# Antibody side chains at the surface of an HPt domain

A phenylalanine on one of the target's helices is a meeting point for both chains of this antibody: a heavy-chain leucine rests against it, as do a light-chain leucine and isoleucine. The target is an HPt domain-containing protein from Selenomonas, and the binder is an antibody Fv.

Target sequence: MEQLEIKQILSDAGTDYNKGLERFMGNVALYHKFLLKFLDDSSFAKFKESFAASDMEQAAKSVHTLKGTAGNLSLMSLFTAADEMVQALRVGKSSQETGPLAEQVEKVYNETCEAIRKTIK

Starting design: VH: EVQLVESGGGLVKPGGSLRLSCAASGFTFSKYDMHWVRQTPEKRLEWVATILEDGEYTYFPDSVKGRFTISRDNAKNSLYLQMNSLRAEDTAVYYCARLLEIFPFPDDDLNDVWGQGTTVTVSS VL: DIVMTQTPLSLSVTPGQPASISCKSSQRDDYGYVVGQLNWYLQKPGQSPQLLIYYDIDRASGVPDRFSGSGSGTDFTLKISRVEAEDVGVYYCMQSTLISYTFGGGTKVEIK

Backbone model:
Amino acid sequence: MEQLEIKQILSDAGTDYNKGLERFMGNVALYHKFLLKFLDDSSFAKFKESFAASDMEQAAKSVHTLKGTAGNLSLMSLFTAADEMVQALRVGKSSQETGPLAEQVEKVYNETCEAIRKTIK
Amino acid sequence: EVQLVESGGGLVKPGGSLRLSCAASGFTFSKYDMHWVRQTPEKRLEWVATILEDGEYTYFPDSVKGRFTISRDNAKNSLYLQMNSLRAEDTAVYYCARLLEIFPFPDDDLNDVWGQGTTVTVSS
Amino acid sequence: DIVMTQTPLSLSVTPGQPASISCKSSQRDDYGYVVGQLNWYLQKPGQSPQLLIYYDIDRASGVPDRFSGSGSGTDFTLKISRVEAEDVGVYYCMQSTLISYTFGGGTKVEIK
């Protein structure tokens, strides 16, 4: 029952829980451990800092890392938002185009982390 | 100076057991996940075990699962690999490693630490 | 199970000339990025492996900028823009999925 509630909370926030659990070989405790470790990940903070400073080389590296981590944990809404930013920065899109993408990354990041925090309360 | 030193390698018959040790120094051992990686006589590198920083979670590839166990003693800065039911294909140099933790993404120290390795030979 | 295929198996290079090593993953993952999380290692003669490139393209601390990683999906490349004598050894790619690590078969690089 507690696992089903955790799955519902994360799924409502855009996590593909069953796929994430499968990636962790069905080990529920291990998957949940790694989800909690995500709260300590600095990739988003480094992306936000670099993007605000117009350091687009560092911003691209940081959001690429965030995309990869989100994919490995099956945080799919976050993966999708980060991937759109990665693509935009790779082709050199303007700040008019990348600004809204950065806002979307932040929004989805905060929603994802909030859902993970709920699972420990 | 960050350092990992393996010991406990040797010659053992098929079906035998061996325990490897790794002594860590120069860093806060208890903050890091630790790994064993082996190099076969053909020079292939193969991951064999991981233990998370607090020792509560371990994982292995299918080739050694059920035969090998990994443990750590954070008070002694030590990592261990217990190898049971050894086979000829387990013959290798065994490295203790602190692999770069790209998750959670670190703020500093973007590199690995490897020991020099200890040799295990499984032969009749 | 992931298989990492490295080519070439060996490479003999004149000092100052470029070198290129290919690594291909057998894994196709729904998330795409798992197969793109790739590290490169150099094992110099008589030494333990050392990390060169992590996360596809990022250089580890102290690695010269003549080393660069590229690639996406299942195909990855390590380039050395100008090979130096200290670059000799065996190069390995490694794919990580957070709880699983698979190395390529290695590429030996020698100075002619």

All structures and outcomes here are computed from models of the interface, and none is measured. Binder residues carry H: for the heavy chain or L: for the light chain, while target residues have no prefix. Numbering is sequential along each chain and follows no antibody scheme. Each candidate is made from, and compared with, the baseline, meaning the best design so far.

## Candidate 1

Problem: H:Pro106, in CDR-H3, only grazes target Ser42 and Lys46. Would the H:Pro106Ile variant outcompete the baseline?

Solution: Plausibly not; the models look evenly matched, so the baseline stays. Isoleucine still grazes Ser42, and neighbouring H:Phe105 leaves Lys46. So marginal a position probably offers a greasier side chain little to grip.

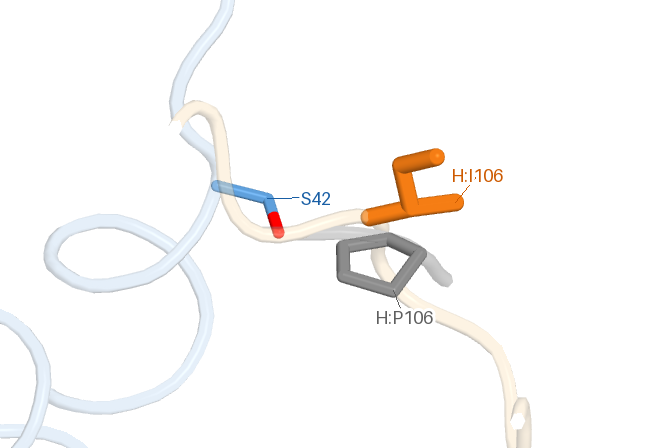
H:Pro106Ile beside target Ser42, with the old side chain gray, the new one orange and the target's residue blue. Throughout, dashed lines are the polar contacts of just the one model drawn; the text goes by what most predictions agree on, which may be fewer bonds.

## Candidate 2

Problem: H:Phe105 hydrogen-bonds through its backbone to Asp41 and Ser42 and lies against Lys46 and Thr65. In CDR-L1, L:Tyr31 hydrogen-bonds to Asp16 and touches Arg23, Gly71 and Met76. What happens to binding with H:Phe105Tyr and L:Tyr31Asn?

Solution: Predicted binding stays about level, and neither change is kept. H:Tyr105 retains most of the old contacts, losing the Ser42 bond but reaching Ser43, while L:Asn31 merely brushes Met76. Either both changes matter little or their effects cancel.

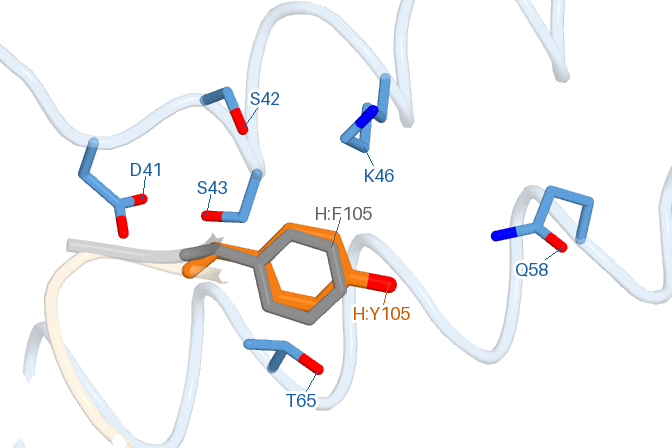
H:Phe105Tyr among target Asp41, Ser42, Ser43, Lys46 and Thr65.

## Candidate 3

Problem: L:Tyr33, in CDR-L1, hydrogen-bonds to His64 and covers a helical patch of His64, Lys67 and Gly68. Does L:Tyr33Leu reduce affinity?

Solution: No, modelled affinity seems steady, and the baseline stands. Leucine settles against Gly71 and Met76 instead, so nonpolar contact there may replace what the ring supplies.

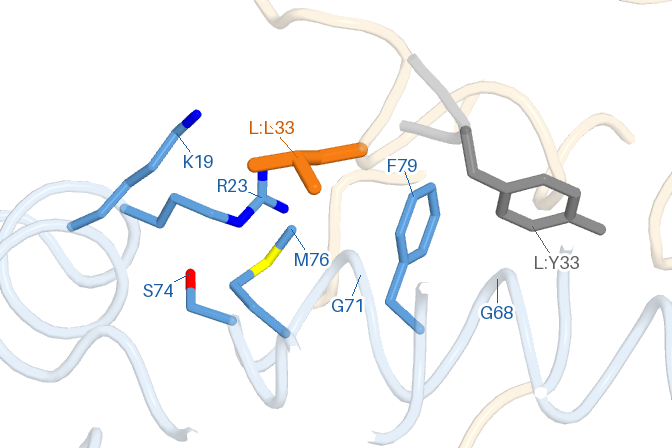
L:Tyr33Leu with target Gly68, Gly71, Met76 and Phe79.

## Candidate 4

Problem: H:Asp54, in CDR-H2, forms a salt bridge with Lys33, and L:Asp56, in CDR-L2, skims His64. Do H:Asp54Glu and L:Asp56Glu disrupt association?

Solution: No, association is predicted to be about the same, and the aspartates stay. H:Glu54 loses the bridge despite keeping its charge, L:Glu56 still skims His64, and L:Ile57 comes to rest on that histidine. The bridge may be worth little, as is common near water, or the new contact may offset it.

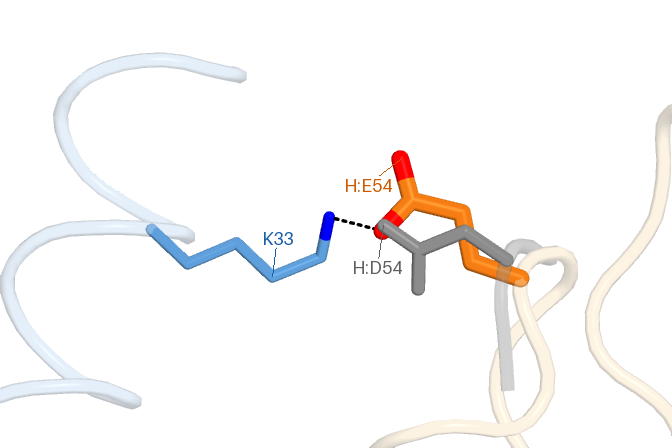
H:Asp54Glu and target Lys33.

## Candidate 5

Problem: L:Tyr33Ala removes the ring that meets His64, Lys67 and Gly68, along with its hydrogen bond. Does that damage binding?

Solution: It doesn't; computed binding is stable, and the baseline is retained. Alanine makes no lasting contact with the target. Since both alanine and leucine are tolerated, this tyrosine probably contributes little to the baseline, however well placed it looks.

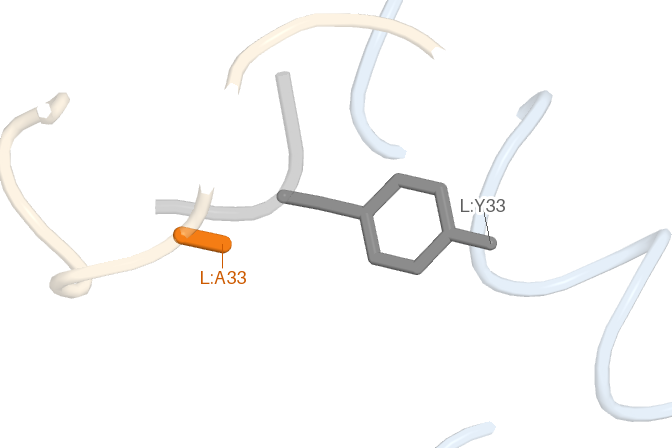
L:Tyr33Ala, with the old binder laid onto the new pose and no target residue near enough to draw.

## Candidate 6

Problem: H:Leu52, in CDR-H2, rests against Lys33 and Phe34, the phenylalanine that both chains touch. Would you expect H:Leu52Arg to destabilise the complex?

Solution: Yes, the modelled complex is likely destabilised, so leucine stays. Arginine keeps Phe34 but loses Lys33. Contacts shift elsewhere too: some form, while H:Tyr57 leaves Ala29, H:Phe103 leaves Phe38 and H:Pro104 leaves Lys37. A long, positive side chain probably fits poorly in a nonpolar spot beside a lysine.

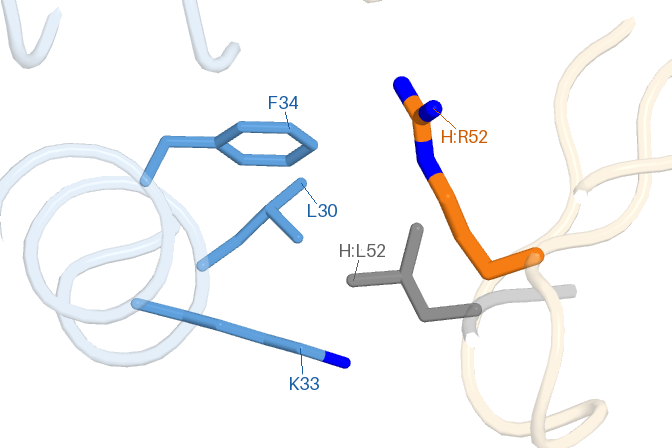
H:Leu52Arg next to target Leu30, Lys33 and Phe34.

## Candidate 7

Problem: L:Tyr31 bonds to Asp16 and lies against Arg23, Gly71 and Met76. Would the L:Tyr31Asp variant outcompete the baseline?

Solution: Plausibly not; they are predicted to be evenly matched, and tyrosine remains. The new aspartate forms a salt bridge with Lys19, but L:Asp30 loses its own bridge to that lysine. Passing a partner between neighbours probably adds nothing overall.

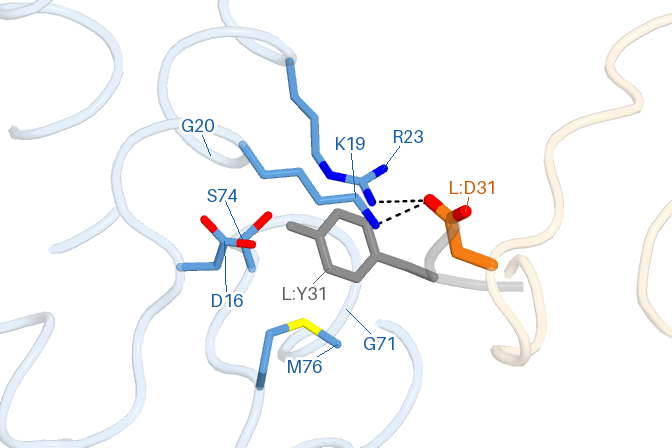
L:Tyr31Asp with target Asp16, Lys19, Arg23 and Met76.

## Candidate 8

Problem: H:Pro104, in CDR-H3, touches Lys37, Asp40 and Asp41, where a target helix gives way to a short loop. What happens to binding with H:Pro104Asn?

Solution: Binding is predicted to improve, and this candidate becomes the baseline. The asparagine's backbone hydrogen-bonds to Asp41 and Ser42, taking over from H:Phe105, and pairs with the main chain of Ser42. Its side chain bonds to Ser43, and the backbone of H:Ile102 gains a bond to Thr69. Proline has no backbone NH and restricts the chain's shape, so a more flexible, polar residue plausibly suits this polar patch better.

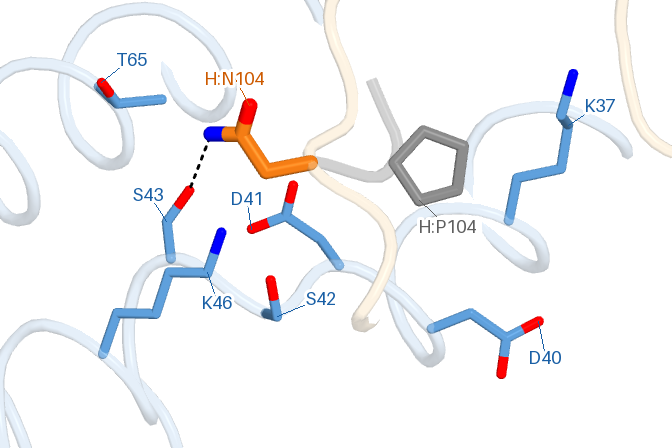
H:Pro104Asn among target Lys37, Asp40, Asp41, Ser42 and Ser43.

## Candidate 9

Problem: H:Ile102, in CDR-H3, touches Leu73 and bonds through its backbone to Thr69. Does H:Ile102Met reduce affinity?

Solution: No, predicted affinity seems steady, and isoleucine is kept. Methionine stretches across Thr69, Asn72 and Leu73, but the hydrogen bond disappears. Broader packing may roughly repay that loss.

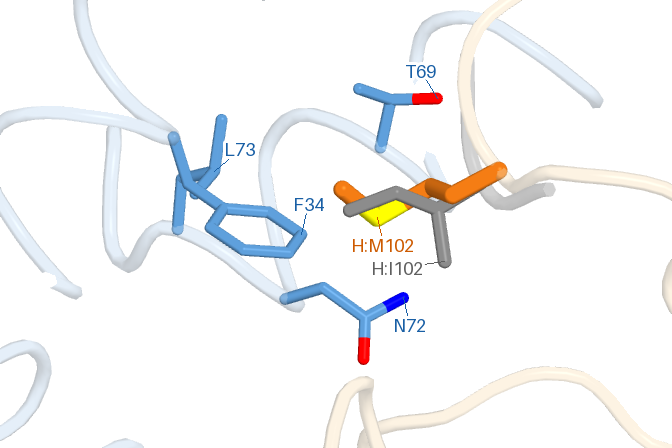
H:Ile102Met with target Phe34, Thr69, Asn72 and Leu73.

## Candidate 10

Problem: H:Phe103 contacts Phe34, Lys37, Phe38, Asp41, Thr69 and Leu73, whereas H:Phe105 now rests only on Asp40. Do H:Phe103Ile and H:Phe105Gly disrupt association?

Solution: No, association is predicted to be promoted, and both changes enter the baseline. H:Ile103 keeps Lys37, Phe38 and Asp41, and H:Gly105 just brushes Asp40 and Ser42. Meanwhile H:Leu52 gains contact with Phe34, H:Tyr57 with Ala29 and H:Ile102 with Thr69. A slimmer CDR-H3 may let its neighbours sit closer, though neither change can be credited alone.

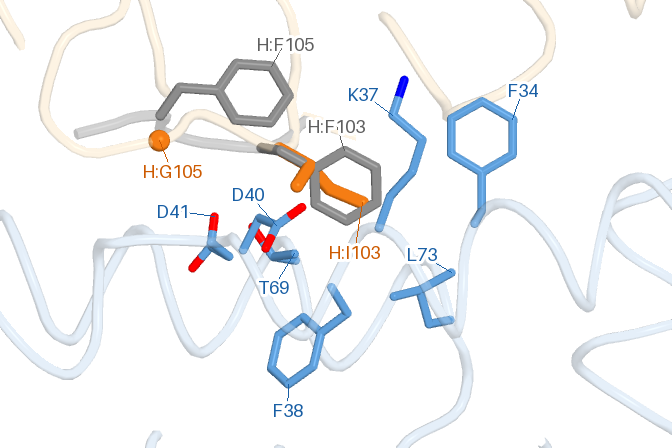
H:Phe103Ile and H:Phe105Gly with target Phe34, Lys37, Phe38, Asp40 and Asp41.

## Candidate 11

Problem: In this baseline, L:Tyr31 bonds to Asp16 and touches both it and Met76. Does L:Tyr31Asp damage binding in this setting?

Solution: It doesn't; modelled binding is stable, and the baseline holds. This time the aspartate finds no steady partner, but L:Tyr33 bonds to Arg23 and leans on Arg23 and Met76. The nearby tyrosine may be covering for the missing one.

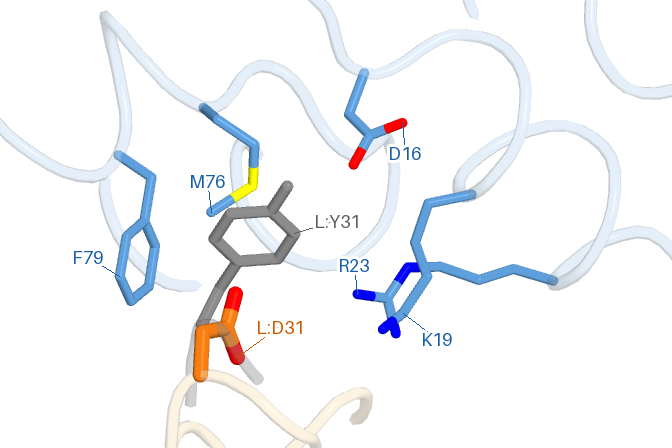
L:Tyr31Asp near target Asp16, Lys19, Arg23, Met76 and Phe79.

## Candidate 12

Problem: L:Tyr31Phe keeps the ring that touches Asp16 and Met76 but removes its hydroxyl. Would you expect this to destabilise the complex?

Solution: No, computed stability stays much the same, and the change is set aside. Phenylalanine only skims Lys19 and Arg23, and L:Val35 leaves Gly71. Together with the aspartate results, this suggests that neither the Asp16 bond nor the ring is essential.

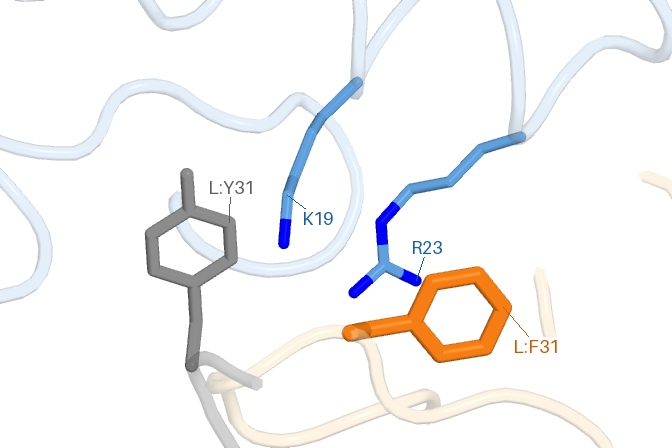
L:Tyr31Phe by target Lys19 and Arg23, with the old binder laid onto the new pose.

## Candidate 13

Problem: H:Asn104 holds Asp41 and Ser42 through backbone hydrogen bonds. Would the H:Asn104Leu variant outcompete the baseline?

Solution: No, the prediction is that it would lose, so asparagine stays. Leucine preserves the bonds to Ser42 but drops Asp41, and H:Ile102 loses its hold on Thr69. A side chain can influence where its backbone lies, and a greasy one may seat the loop less well on this polar surface.

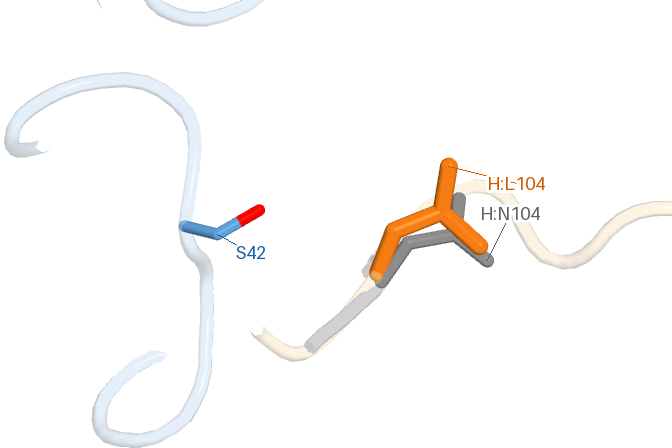
H:Asn104Leu beside target Ser42.

## Candidate 14

Problem: H:Pro106 now rests on Ser42. L:Val35, in CDR-L1, touches Arg23, Gly71 and Asn72, and its backbone bonds to Asn72. What happens to binding with H:Pro106Thr and L:Val35Gln?

Solution: Binding is expected to deteriorate, and both changes are dropped. Threonine hardly reaches Ser42 and Lys46, while glutamine keeps only Arg23. Losing the close fit at Gly71 and Asn72 is a plausible cause, but the effects of the changes cannot be separated.

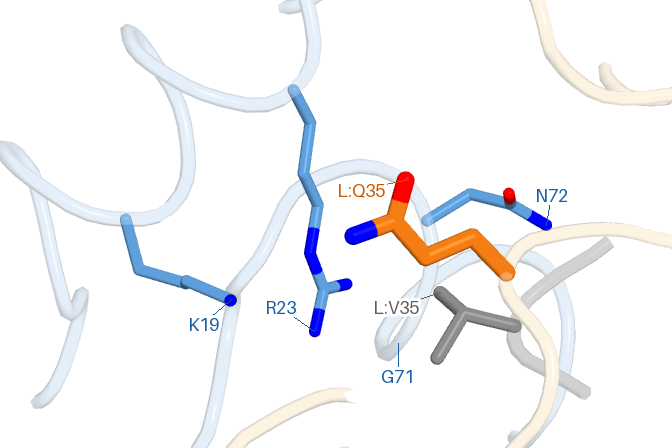
L:Val35Gln with target Lys19, Arg23, Gly71 and Asn72.

## Candidate 15

Problem: H:Gly105 makes only glancing contact with Asp40 and Ser42. Does H:Gly105Ile reduce affinity?

Solution: Yes, predicted affinity seems to decrease, and glycine remains. Isoleucine finds no steady contact, H:Pro106 leaves Ser42, and L:Val35 leaves Arg23 and Gly71. This version of the loop may depend on glycine's small size or freedom to bend, both of which a branched residue removes.

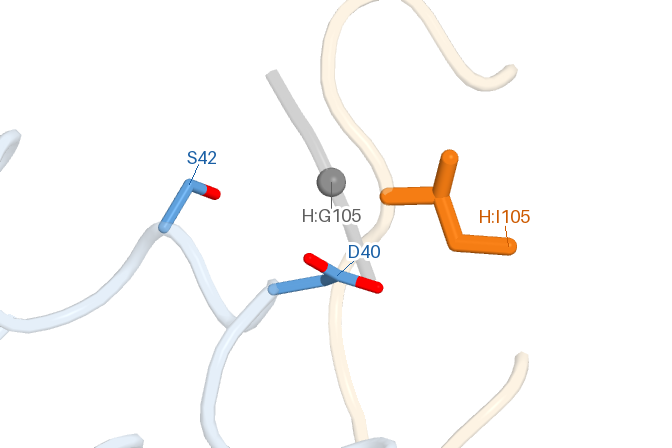
H:Gly105Ile near target Asp40 and Ser42.

## Candidate 16

Problem: H:Asn104 bonds to Asp41 and Ser42, while L:Thr97, in CDR-L3, grazes Asn72. Do H:Asn104Ile and L:Thr97Asn disrupt association?

Solution: Yes, modelled association is weakened, and neither change is kept. H:Ile104 holds Ser42 but loses Asp41, and L:Asn97 has no lasting contact. H:Leu52 also leaves Phe34, and L:Leu98 leaves Leu73. The resemblance to H:Asn104Leu points to the heavy-chain change, although the light-chain one may contribute.

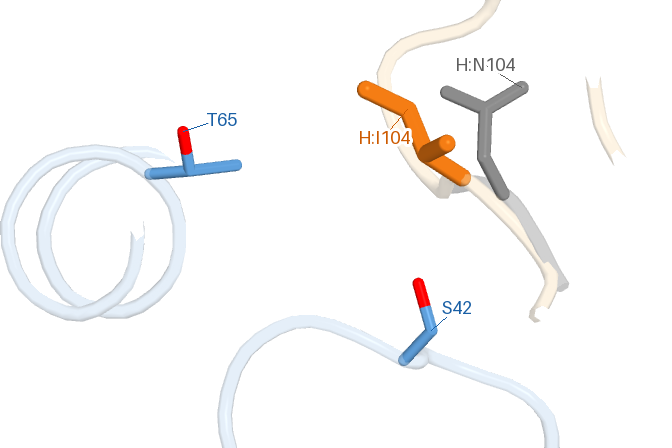
H:Asn104Ile with target Ser42 and Thr65.

## Candidate 17

Problem: L:Gln37, in CDR-L1, only just reaches Thr65, Gly68 and Thr69 along a target helix. Does L:Gln37Phe damage binding?

Solution: It doesn't; predicted binding improves, and the change joins the baseline. The ring lies against Thr65 and Gly68. Glycine has no side chain, so it probably leaves an open patch of helix that a flat ring covers well. Other shifts may matter too: L:Tyr31 gains Phe79, L:Tyr33 gains Lys67 and L:Ile99 gains Leu30, while the hydrogen bonds from H:Ile102 to Thr69 and from L:Tyr31 to Asp16 disappear.

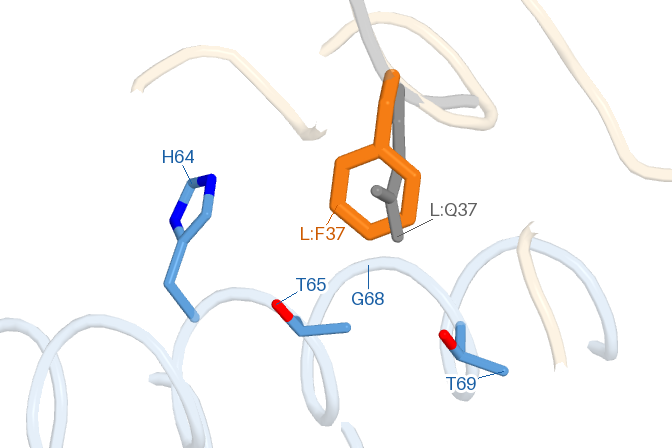
L:Gln37Phe with target His64, Thr65, Gly68 and Thr69.

## The best design and what the target favors

Candidate 17 is the best of the series, carrying H:Phe103Ile, H:Pro104Asn, H:Phe105Gly and L:Gln37Phe. In the predictions it ranks far above the starting design, and its interface is modelled with confidence.

Final design: VH: EVQLVESGGGLVKPGGSLRLSCAASGFTFSKYDMHWVRQTPEKRLEWVATILEDGEYTYFPDSVKGRFTISRDNAKNSLYLQMNSLRAEDTAVYYCARLLEIINGPDDDLNDVWGQGTTVTVSS VL: DIVMTQTPLSLSVTPGQPASISCKSSQRDDYGYVVGFLNWYLQKPGQSPQLLIYYDIDRASGVPDRFSGSGSGTDFTLKISRVEAEDVGVYYCMQSTLISYTFGGGTKVEIK

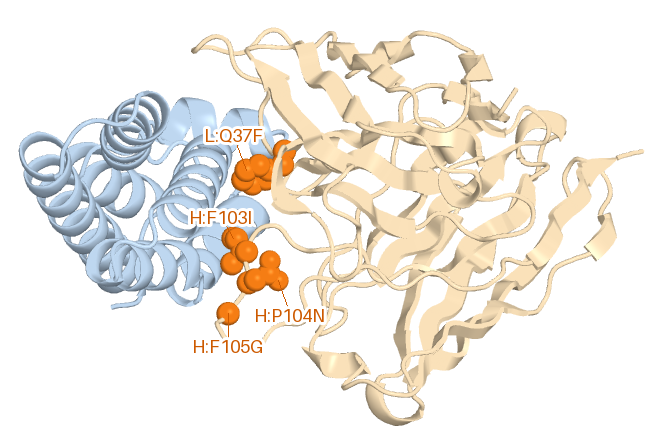
The whole final complex, with the target pale blue, the binder pale orange and side chains that differ from the start as orange spheres.

The predictions favor nonpolar cover around target Phe34. H:Leu52 and L:Leu98 touch it directly, while H:Tyr57, H:Tyr59 and L:Ile99 cover nearby Leu30. Acidic residues meet the target's lysines, with H:Glu53 and H:Asp54 at Lys33 and L:Asp30 at Lys19, although no candidate shows these bridges to be essential.

In CDR-H3, they favor asparagine at H:104, with its backbone bonded to Asp41 and Ser42, flanked by the pairing of isoleucine at H:103 and glycine at H:105. In CDR-L1, they favor an aromatic ring at L:37 over Thr65 and Gly68, whereas L:31 and L:33 tolerate quite different side chains in the baselines where they are varied.

The changes to avoid, by the same predictions, are arginine at H:52, a greasy replacement for H:Asn104, a branched residue such as isoleucine in place of H:Gly105, and the combination of H:Pro106Thr with L:Val35Gln.